A phenylalanine on one of the target's helices stood at the heart of the site, surrounded by a methionine and aromatic rings from the binder. The target was a plasmid stabilization protein from Roseateles, and the binder a 94-residue minibinder. No measurements support the structures or binding outcomes described here; all are predictions.

Target sequence: MNAEISREAFRDLHDILSRIEEDDPIAAERMQKEFFRKFRILECQPGLGTRTLNKGVRALPVKRNYRVLYQSPPPRLIIRRVIHVARHWPEAALPGDADQ

Starting binder: DPNSPLSPEERKRAFMELYFYQQGVLDVALARLRARLGLDPDDDEDDENAPPAVIALKRRAMRASRASMKYFFDNGGSEAALQEAKRRFAAALQ

Backbone model:
């Protein structure tokens, strides 16, 4: 199973990592490695995250401050969003292939 | 065929491919830098007191990563754009 990173999740990651890098490039590099390590784990264990209120969407914590929202309809694994824990995740913002 | 457009699924997987390519290039550059500094080239730096040259290389790598991934995104996600994004990252770490 190969992880697919949606356009929205990529933008989420880009914004998160750019912010960290401005202050601490070592921390940014560590955080990027941690996100992609978790994506690799999900490829083997797609049930690892907890169910959310949105059907088919699970959430996996990454460190204290982030969650990865994903779907795993076999045989696919789709990283939908990456959010900060303090951010309210809007129910109507289910990710999709809006640009494709 | 590098001019073939990637499918939507292939394009989403290309970000994983680009990240791991970049990680491989950076790992080699870090190992060479550590050897030049008299450090263990295989040392995994979890220490906040990393040498200034390592910090600078990682900062340069993060900037190059952002730029090359944005280039791929902005240029329609073709196979040609993917290969050019890889080339741009590698050149920035030279």
């Amino acid at each position: 199973m190969n992880a697919e990173i949606s356009r929205e999740a990529f933008r989420d990651l880009h914004d998160i990592l750019s912010r960290i890098e401005e202050d601490d490039p070592i921390a940014a590099e560590r955080m990027q490695k941690e996100f992609f390590r978790k994506f690799r784990i999900l490829e083997c264990q797609p049930g690892l995250g907890t169910r959310t209120l949105n059907k088919g969407v699970r959430a996996l914590p990454v460190k204290r401050n982030y969650r990865v929202l994903y779907q795993s309809p076999p045989p696919r694994l789709i990283i939908r969003r990456v959010i900060h824990v303090a951010r309210h995740w809007p129910e109507a913002a289910l990710p999709g292939d809006a640009d494709q | 065929d590098p001019n073939s457009p990637l499918s939507p699924e292939e394009r989403k997987r290309a970000f994983m491919e680009l990240y791991f390519y970049q990680q491989g290039v950076l790992d080699v550059a870090l190992a060479r830098l550590r050897a030049r500094l008299g450090l263990d080239p295989d040392d995994d730096e979890d220490d906040e007191n990393a040498p200034p040259a390592v910090i600078a290389l990682k900062r340069r790598a993060m900037r190059a990563s952002r730029a090359s991934m944005k280039y791929f995104f902005d240029n329609g996600g073709s196979e040609a754009a993917l290969q050019e994004a890889k080339r741009r990252f590698a050149a920035a770490l030279q």

That phenylalanine was target Phe36, which joined Ile5, Phe10 and Phe39 in a nonpolar surface. The binder's first helix lay over this surface and the target's N-terminal strand. Its second helix reached from target Phe10 to an acidic stretch around Glu21 and Glu29. Each candidate was made from the running best, initially this starting design.

Introduced into the running best, F20D and Q23Y produced a large loss in predicted binding. Binder Phe20 had rested against target Phe36 and Arg40, while binder Gln23 only grazed Glu29 and Lys33. The candidate could not be placed reliably on the target, so the cost of removing one ring could not be separated from that of adding another.

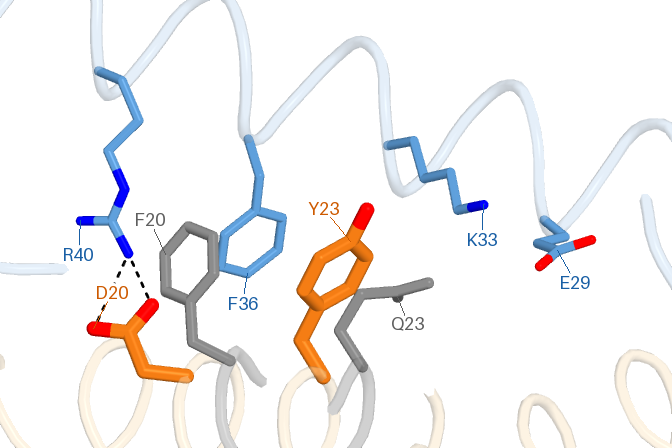
F20D and Q23Y, with old side chains in gray, new ones in orange, and target Glu29, Lys33, Phe36 and Arg40 in blue. Here and below, any dashes link polar atoms that lie close in one sampled model; a bond that most other predictions lack is treated as absent in the text.

The M16D and Y19R mutations hurt predicted binding badly. Binder Met16 had nestled among target Ala3, Ile5, Phe36 and Phe39, and binder Tyr19 had covered Gln32 and Phe36. No dependable complex emerged, plausibly because charged groups are costly to bury against such a nonpolar surface.

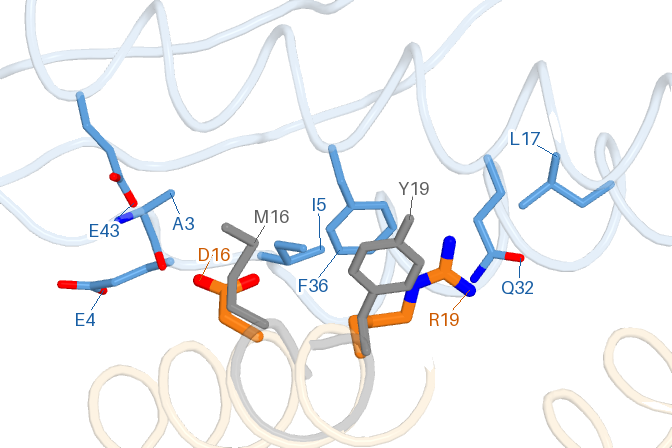
M16D and Y19R overlaid on the earlier pose, near target Ala3, Ile5, Gln32 and Phe36.

Given R13K and M62Q, the binder was expected to bind far worse. Binder Arg13 had touched target Asn2 and formed a salt bridge with Glu4, while binder Met62 lay among Leu17, Glu21, Ala28, Glu29 and Gln32. Lysine kept the charge, making the polar amide at 62 the likelier problem, although the new geometry was uncertain.

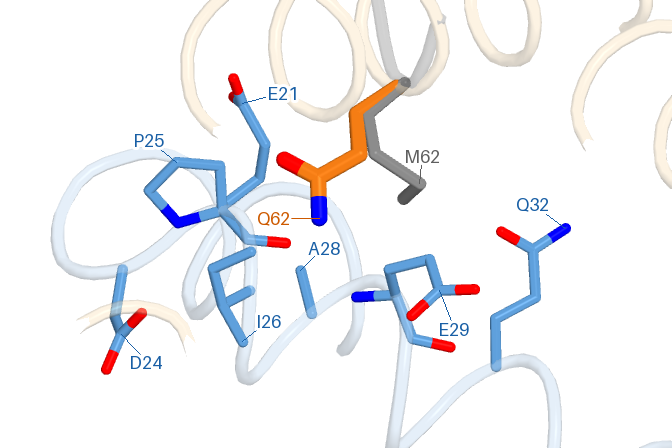
M62Q overlaid on the earlier pose, among target Glu21, Ala28, Glu29 and Gln32.

The K12I and I55W candidate was predicted to bind much more weakly. Binder Lys12 had followed target Glu4, Ile5 and Ser6, sharing a backbone hydrogen bond with Ile5, and binder Ile55 had met target Ile26. Branching beside the strand or a bulky indole at 55 might have spoiled the fit, but there was no trustworthy structure to check.

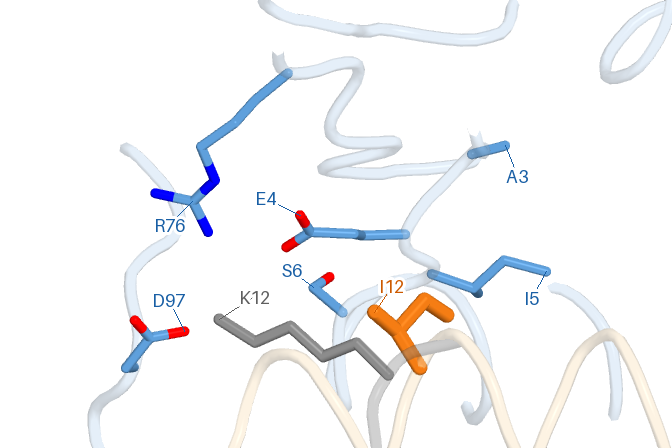
K12I overlaid on the earlier pose, beside target Glu4, Ile5 and Ser6.

In computed binding, R11H with M69K made the binder far inferior to the running best. Binder Arg11 had only brushed target Gln100, whereas binder Met69 leaned on target Phe10. The binding mode was unresolved, though a charged amine beside that ring seemed the more probable liability.

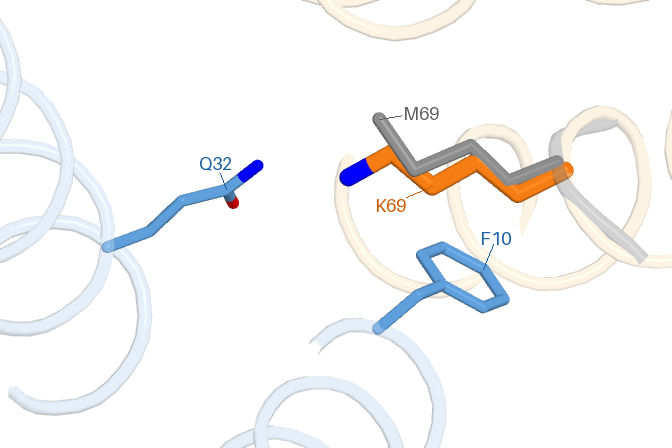
M69K overlaid on the earlier pose, with target Phe10 and Gln32.

M16N with I55F sharply impaired predicted binding. Asparagine is shorter and more polar than binder Met16 and presumably covered target Ile5, Phe36 and Phe39 poorly. The accompanying phenylalanine enlarged the side chain that had faced target Ile26, and without a credible complex neither mutation could be blamed alone.

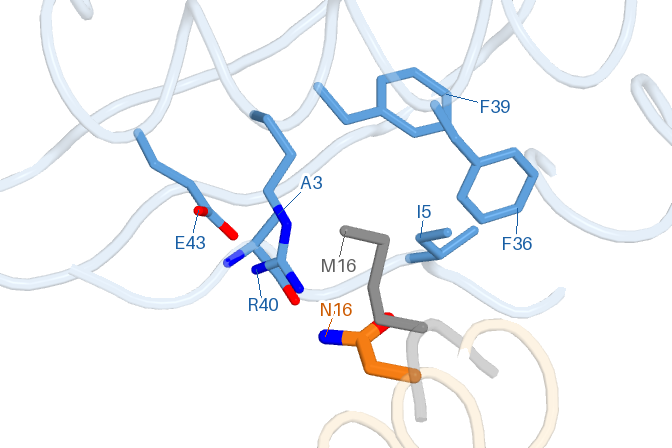
M16N overlaid on the earlier pose, among target Ala3, Ile5, Phe36 and Phe39.

Placed in the running best, I55R and K58Q brought a steep drop in modelled binding. Binder Ile55 and Lys58 had both contacted target Ile26, and the lysine had paired with Glu29. Glutamine cannot supply that charge, and arginine at 55 apparently did not compensate, though its placement was unclear.

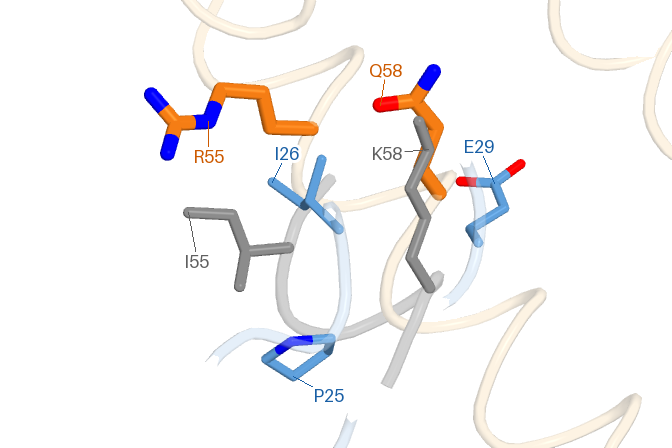
I55R and K58Q beside target Pro25, Ile26 and Glu29.

The M69I and F73D mutations were very damaging to predicted binding. Binder Met69 and Phe73 had shared target Phe10, with Phe73 also against Arg7. No convincing arrangement remained. Aspartate might have been attracted to the arginine, but losing nonpolar cover over Phe10 probably mattered more.

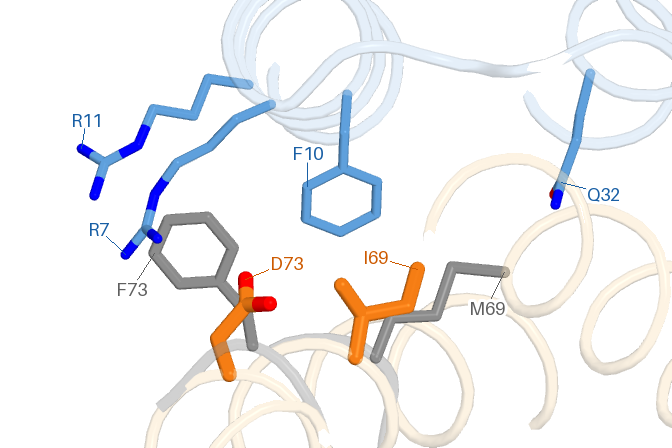
M69I and F73D overlaid on the earlier pose, near target Arg7, Phe10, Arg11 and Gln32.

With K12E and F73E, the binder was expected to hold the target far less well. Binder Lys12 had sat close to target Arg76 and Arg80, so reversing its charge could have eased repulsion. Yet glutamate at 73 also removed the ring lying on target Phe10, and the model gave no settled interface in which to weigh these effects.

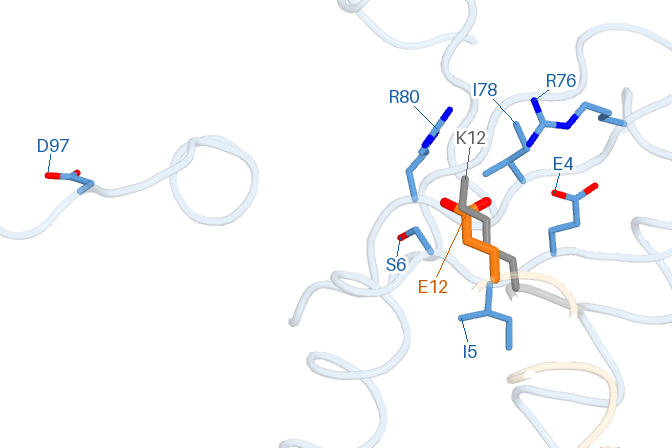
K12E near target Glu4, Ile5, Arg76 and Arg80.

The F20D and D44E candidate was predicted to bind better and became the running best. Binder Asp20 exchanged the old ring's contacts with target Phe36 and Arg40 for a salt bridge to Arg40. In the binder's loop, Asp44 had made no lasting contact, and Glu44 approached the similarly charged target Glu29, which did not explain a gain. The salt bridge was the more plausible contributor, and the earlier loss with F20D now appeared to depend on its partner mutation.

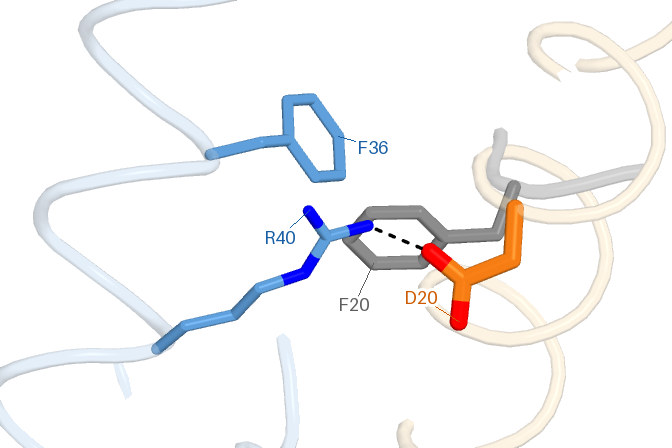
F20D beside target Phe36 and Arg40.

In modelled binding, E9P with F73Y made the binder far superior to the running best, and both were carried forward. Binder Pro9 kept the contact Glu9 had with target Glu4 and added Asn2, while removing a negative charge beside an acid. Binder Tyr73 stayed on target Phe10 and traded its Arg7 contact for a hydrogen bond to the Ile5 backbone. The wider interface shifted too: binder Lys12, Tyr19 and Met69 gained target Glu43, Lys33 and Phe36, respectively, while binder Lys58 left Ile26 and Met62 left Glu21. Either mutation could have driven this adjustment.

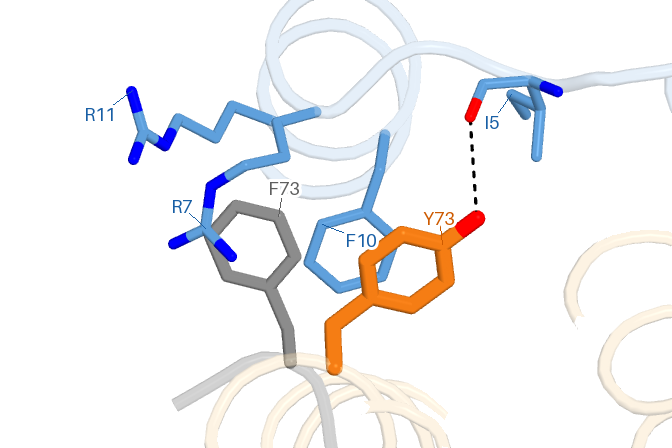
F73Y among target Ile5, Arg7, Phe10 and Arg11.

K12E with D74H greatly impaired computed binding. Binder Glu12 lost the lysine's salt bridge to target Glu43 and sat near Glu4, while binder Pro8 and Pro9 came away from the strand. Binder Asp74 had scarcely reached target Arg7 and His74 found no regular partner, so charge repulsion at 12 was the likelier cause.

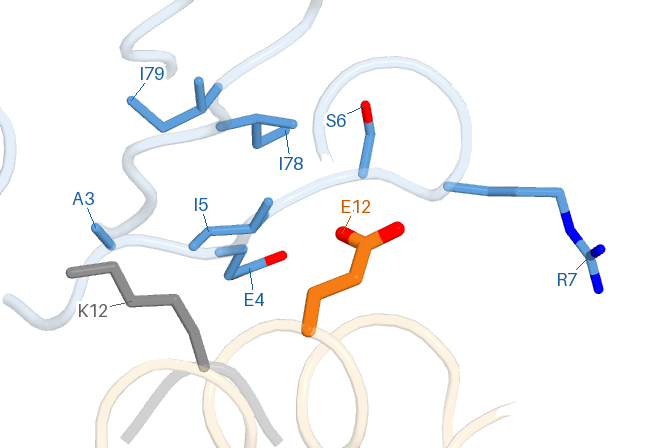
K12E alongside target Ala3, Glu4, Ile5 and Ser6.

Introduced into the running best, R63Y and Y73F produced a large predicted loss. Binder Arg63 had formed a salt bridge with target Glu21, which Tyr63 merely skimmed. Binder Phe73 retained target Phe10 and regained Arg7 but lacked the hydrogen bond to Ile5, and binder Pro8 and Pro9 again lost their strand contacts. Either missing polar interaction could have mattered.

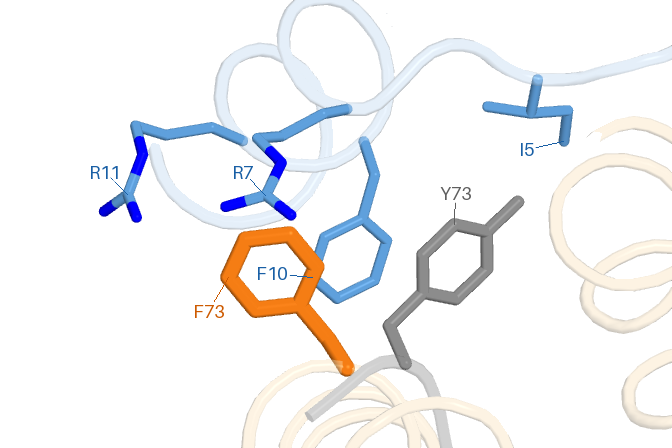
Y73F with target Ile5, Arg7, Phe10 and Arg11.

The Y19K and I55A mutations severely hurt modelled binding. Binder Tyr19 had spread across target Gln32, Lys33 and Phe36, and binder Ile55 by now rested on target Pro25. The candidate had no well-defined position, perhaps because both mutations removed contact surface and one brought a positive charge toward Lys33.

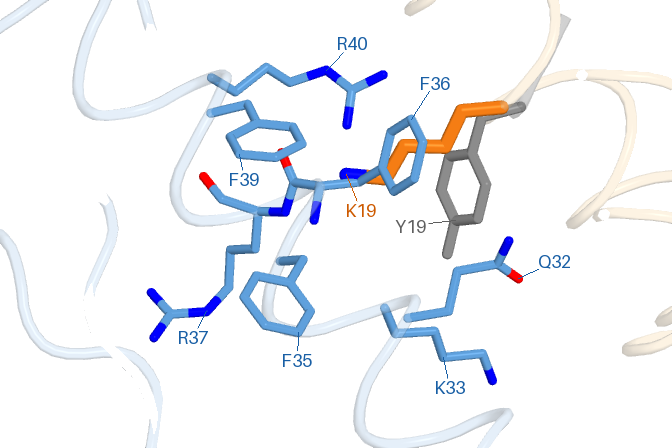
Y19K overlaid on the earlier pose, near target Gln32, Lys33 and Phe36.

Given K58R and R63N, the binder was expected to bind much worse. Binder Lys58 and Arg63 had formed salt bridges with target Glu29 and Glu21, respectively. The new contacts could not be assigned, but position 58 kept its charge, so suspicion fell on the loss of Arg63, as with R63Y.

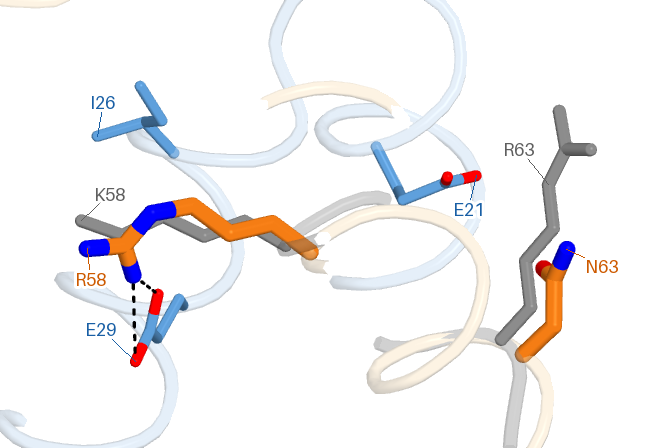
K58R and R63N near target Glu21, Ile26 and Glu29.

The E44R and M62R candidate bound far worse in the prediction. Arginine at binder position 44 could in principle have complemented target Glu29. Binder Met62, however, had fitted against target Ala28, Glu29 and Gln32, where a large charged group may have been hard to accommodate. No reliable complex was available to confirm this.

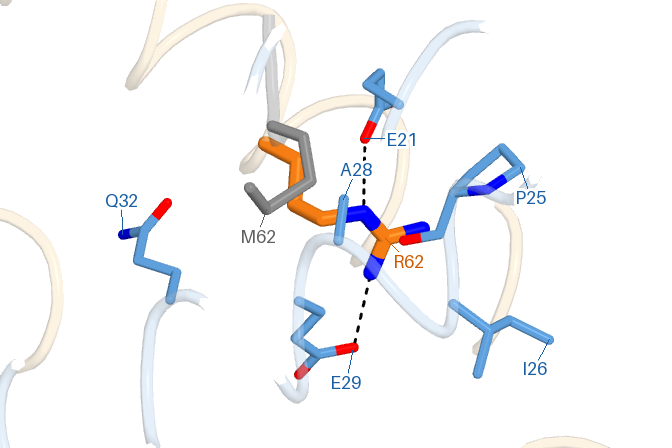
M62R among target Glu21, Ala28, Glu29 and Gln32.

In predicted binding, F15W with I55G left the binder well below the running best. Binder Phe15 had sat among target Ile5, Phe10 and Phe36, where tryptophan may have been too large. Glycine removed the side chain meeting target Pro25 and could have loosened the binder's second helix. The docking was too uncertain to distinguish these explanations.

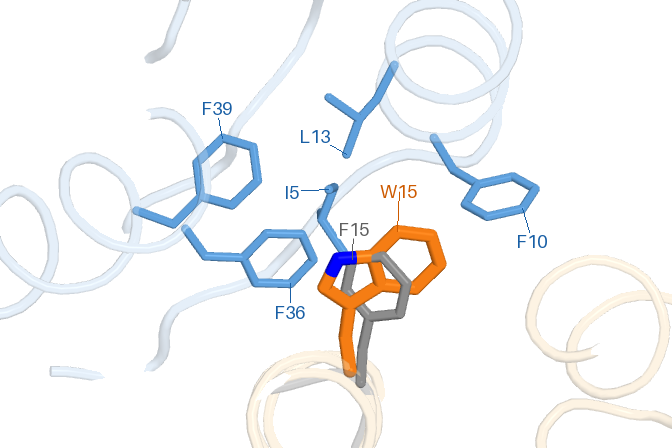
F15W overlaid on the earlier pose, among target Ile5, Phe10, Leu13, Phe36 and Phe39.

K12F with Y73F improved predicted binding and gave the new running best. Binder Phe12 gave up the salt bridge but stayed against target Ala3, Glu4, Ile5 and Glu43, and also reached Ile79. Binder Phe73 replaced its hydrogen bond with nonpolar contact to target Ile5 while keeping Phe10. The ring at 12 probably suited the nonpolar strand residues, and the hydroxyl at 73 was dispensable in this setting.

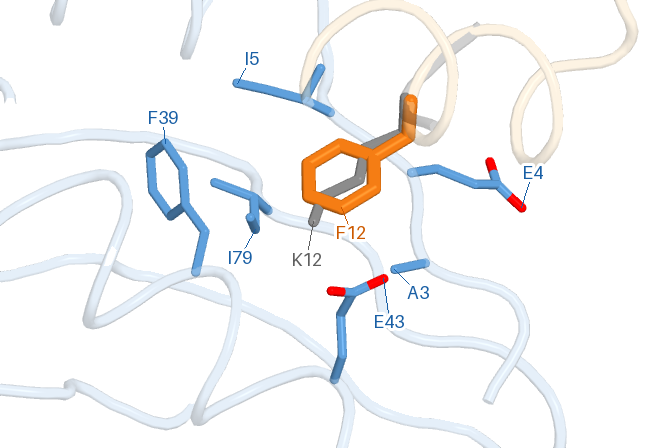
K12F among target Ala3, Glu4, Ile5, Phe39, Glu43 and Ile79.

Added to the running best, Y19F and Q23F produced essentially no change in computed binding and were not kept. Binder Phe19 met target Gln32, Lys33 and Phe36 just as tyrosine had, suggesting that the ring mattered more than its hydroxyl. Binder Phe23 made fuller contact with target Glu29, Gln32 and Lys33 than glutamine had, without evident net benefit.

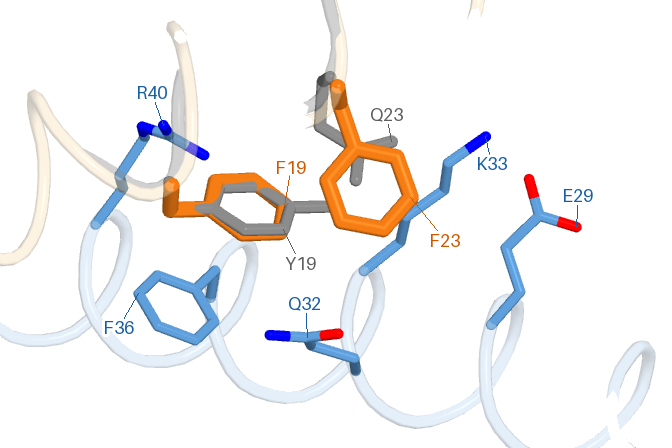
Y19F and Q23F beside target Glu29, Gln32, Lys33 and Phe36.

The best design overall carried E9P, K12F, F20D and D44E, with position 73 back at phenylalanine, and was predicted to bind far better than the start.

Final binder: DPNSPLSPPERFRAFMELYDYQQGVLDVALARLRARLGLDPDDEEDDENAPPAVIALKRRAMRASRASMKYFFDNGGSEAALQEAKRRFAAALQ

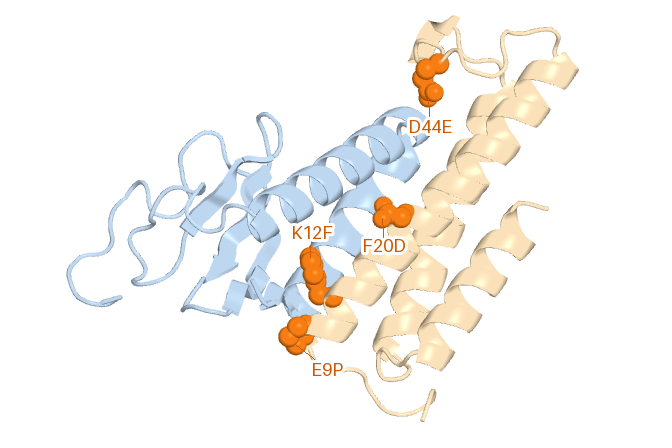
The whole final complex, with the target in pale blue, the binder in pale orange and the side chains that differ from the start as orange spheres.

Against this target, the predictions favored a nonpolar binder face over target Ile5, Phe10, Phe36, Phe39 and Ile79. It consisted of phenylalanines at binder positions 12 and 15, methionines at 16 and 69, and either phenylalanine or tyrosine at 19 and 73. Binder Pro9 extended it along the target's strand, while binder Ile55 and Met62 covered target Pro25 and Ala28. Around it, the favored charges were complementary, with binder Asp20 facing target Arg40, Arg13 facing Glu43, Lys58 facing Glu29, and Arg59, Arg63 and Arg66 facing Glu21.

The predictions disfavored candidates that put charges or small amides in place of the methionines or the rings at 19 and 73, placed an acid at 12, removed Arg63, enlarged Phe15 or replaced Ile55. Because mutations always came in pairs, these preferences were inferences, best supported where different pairings pointed the same way.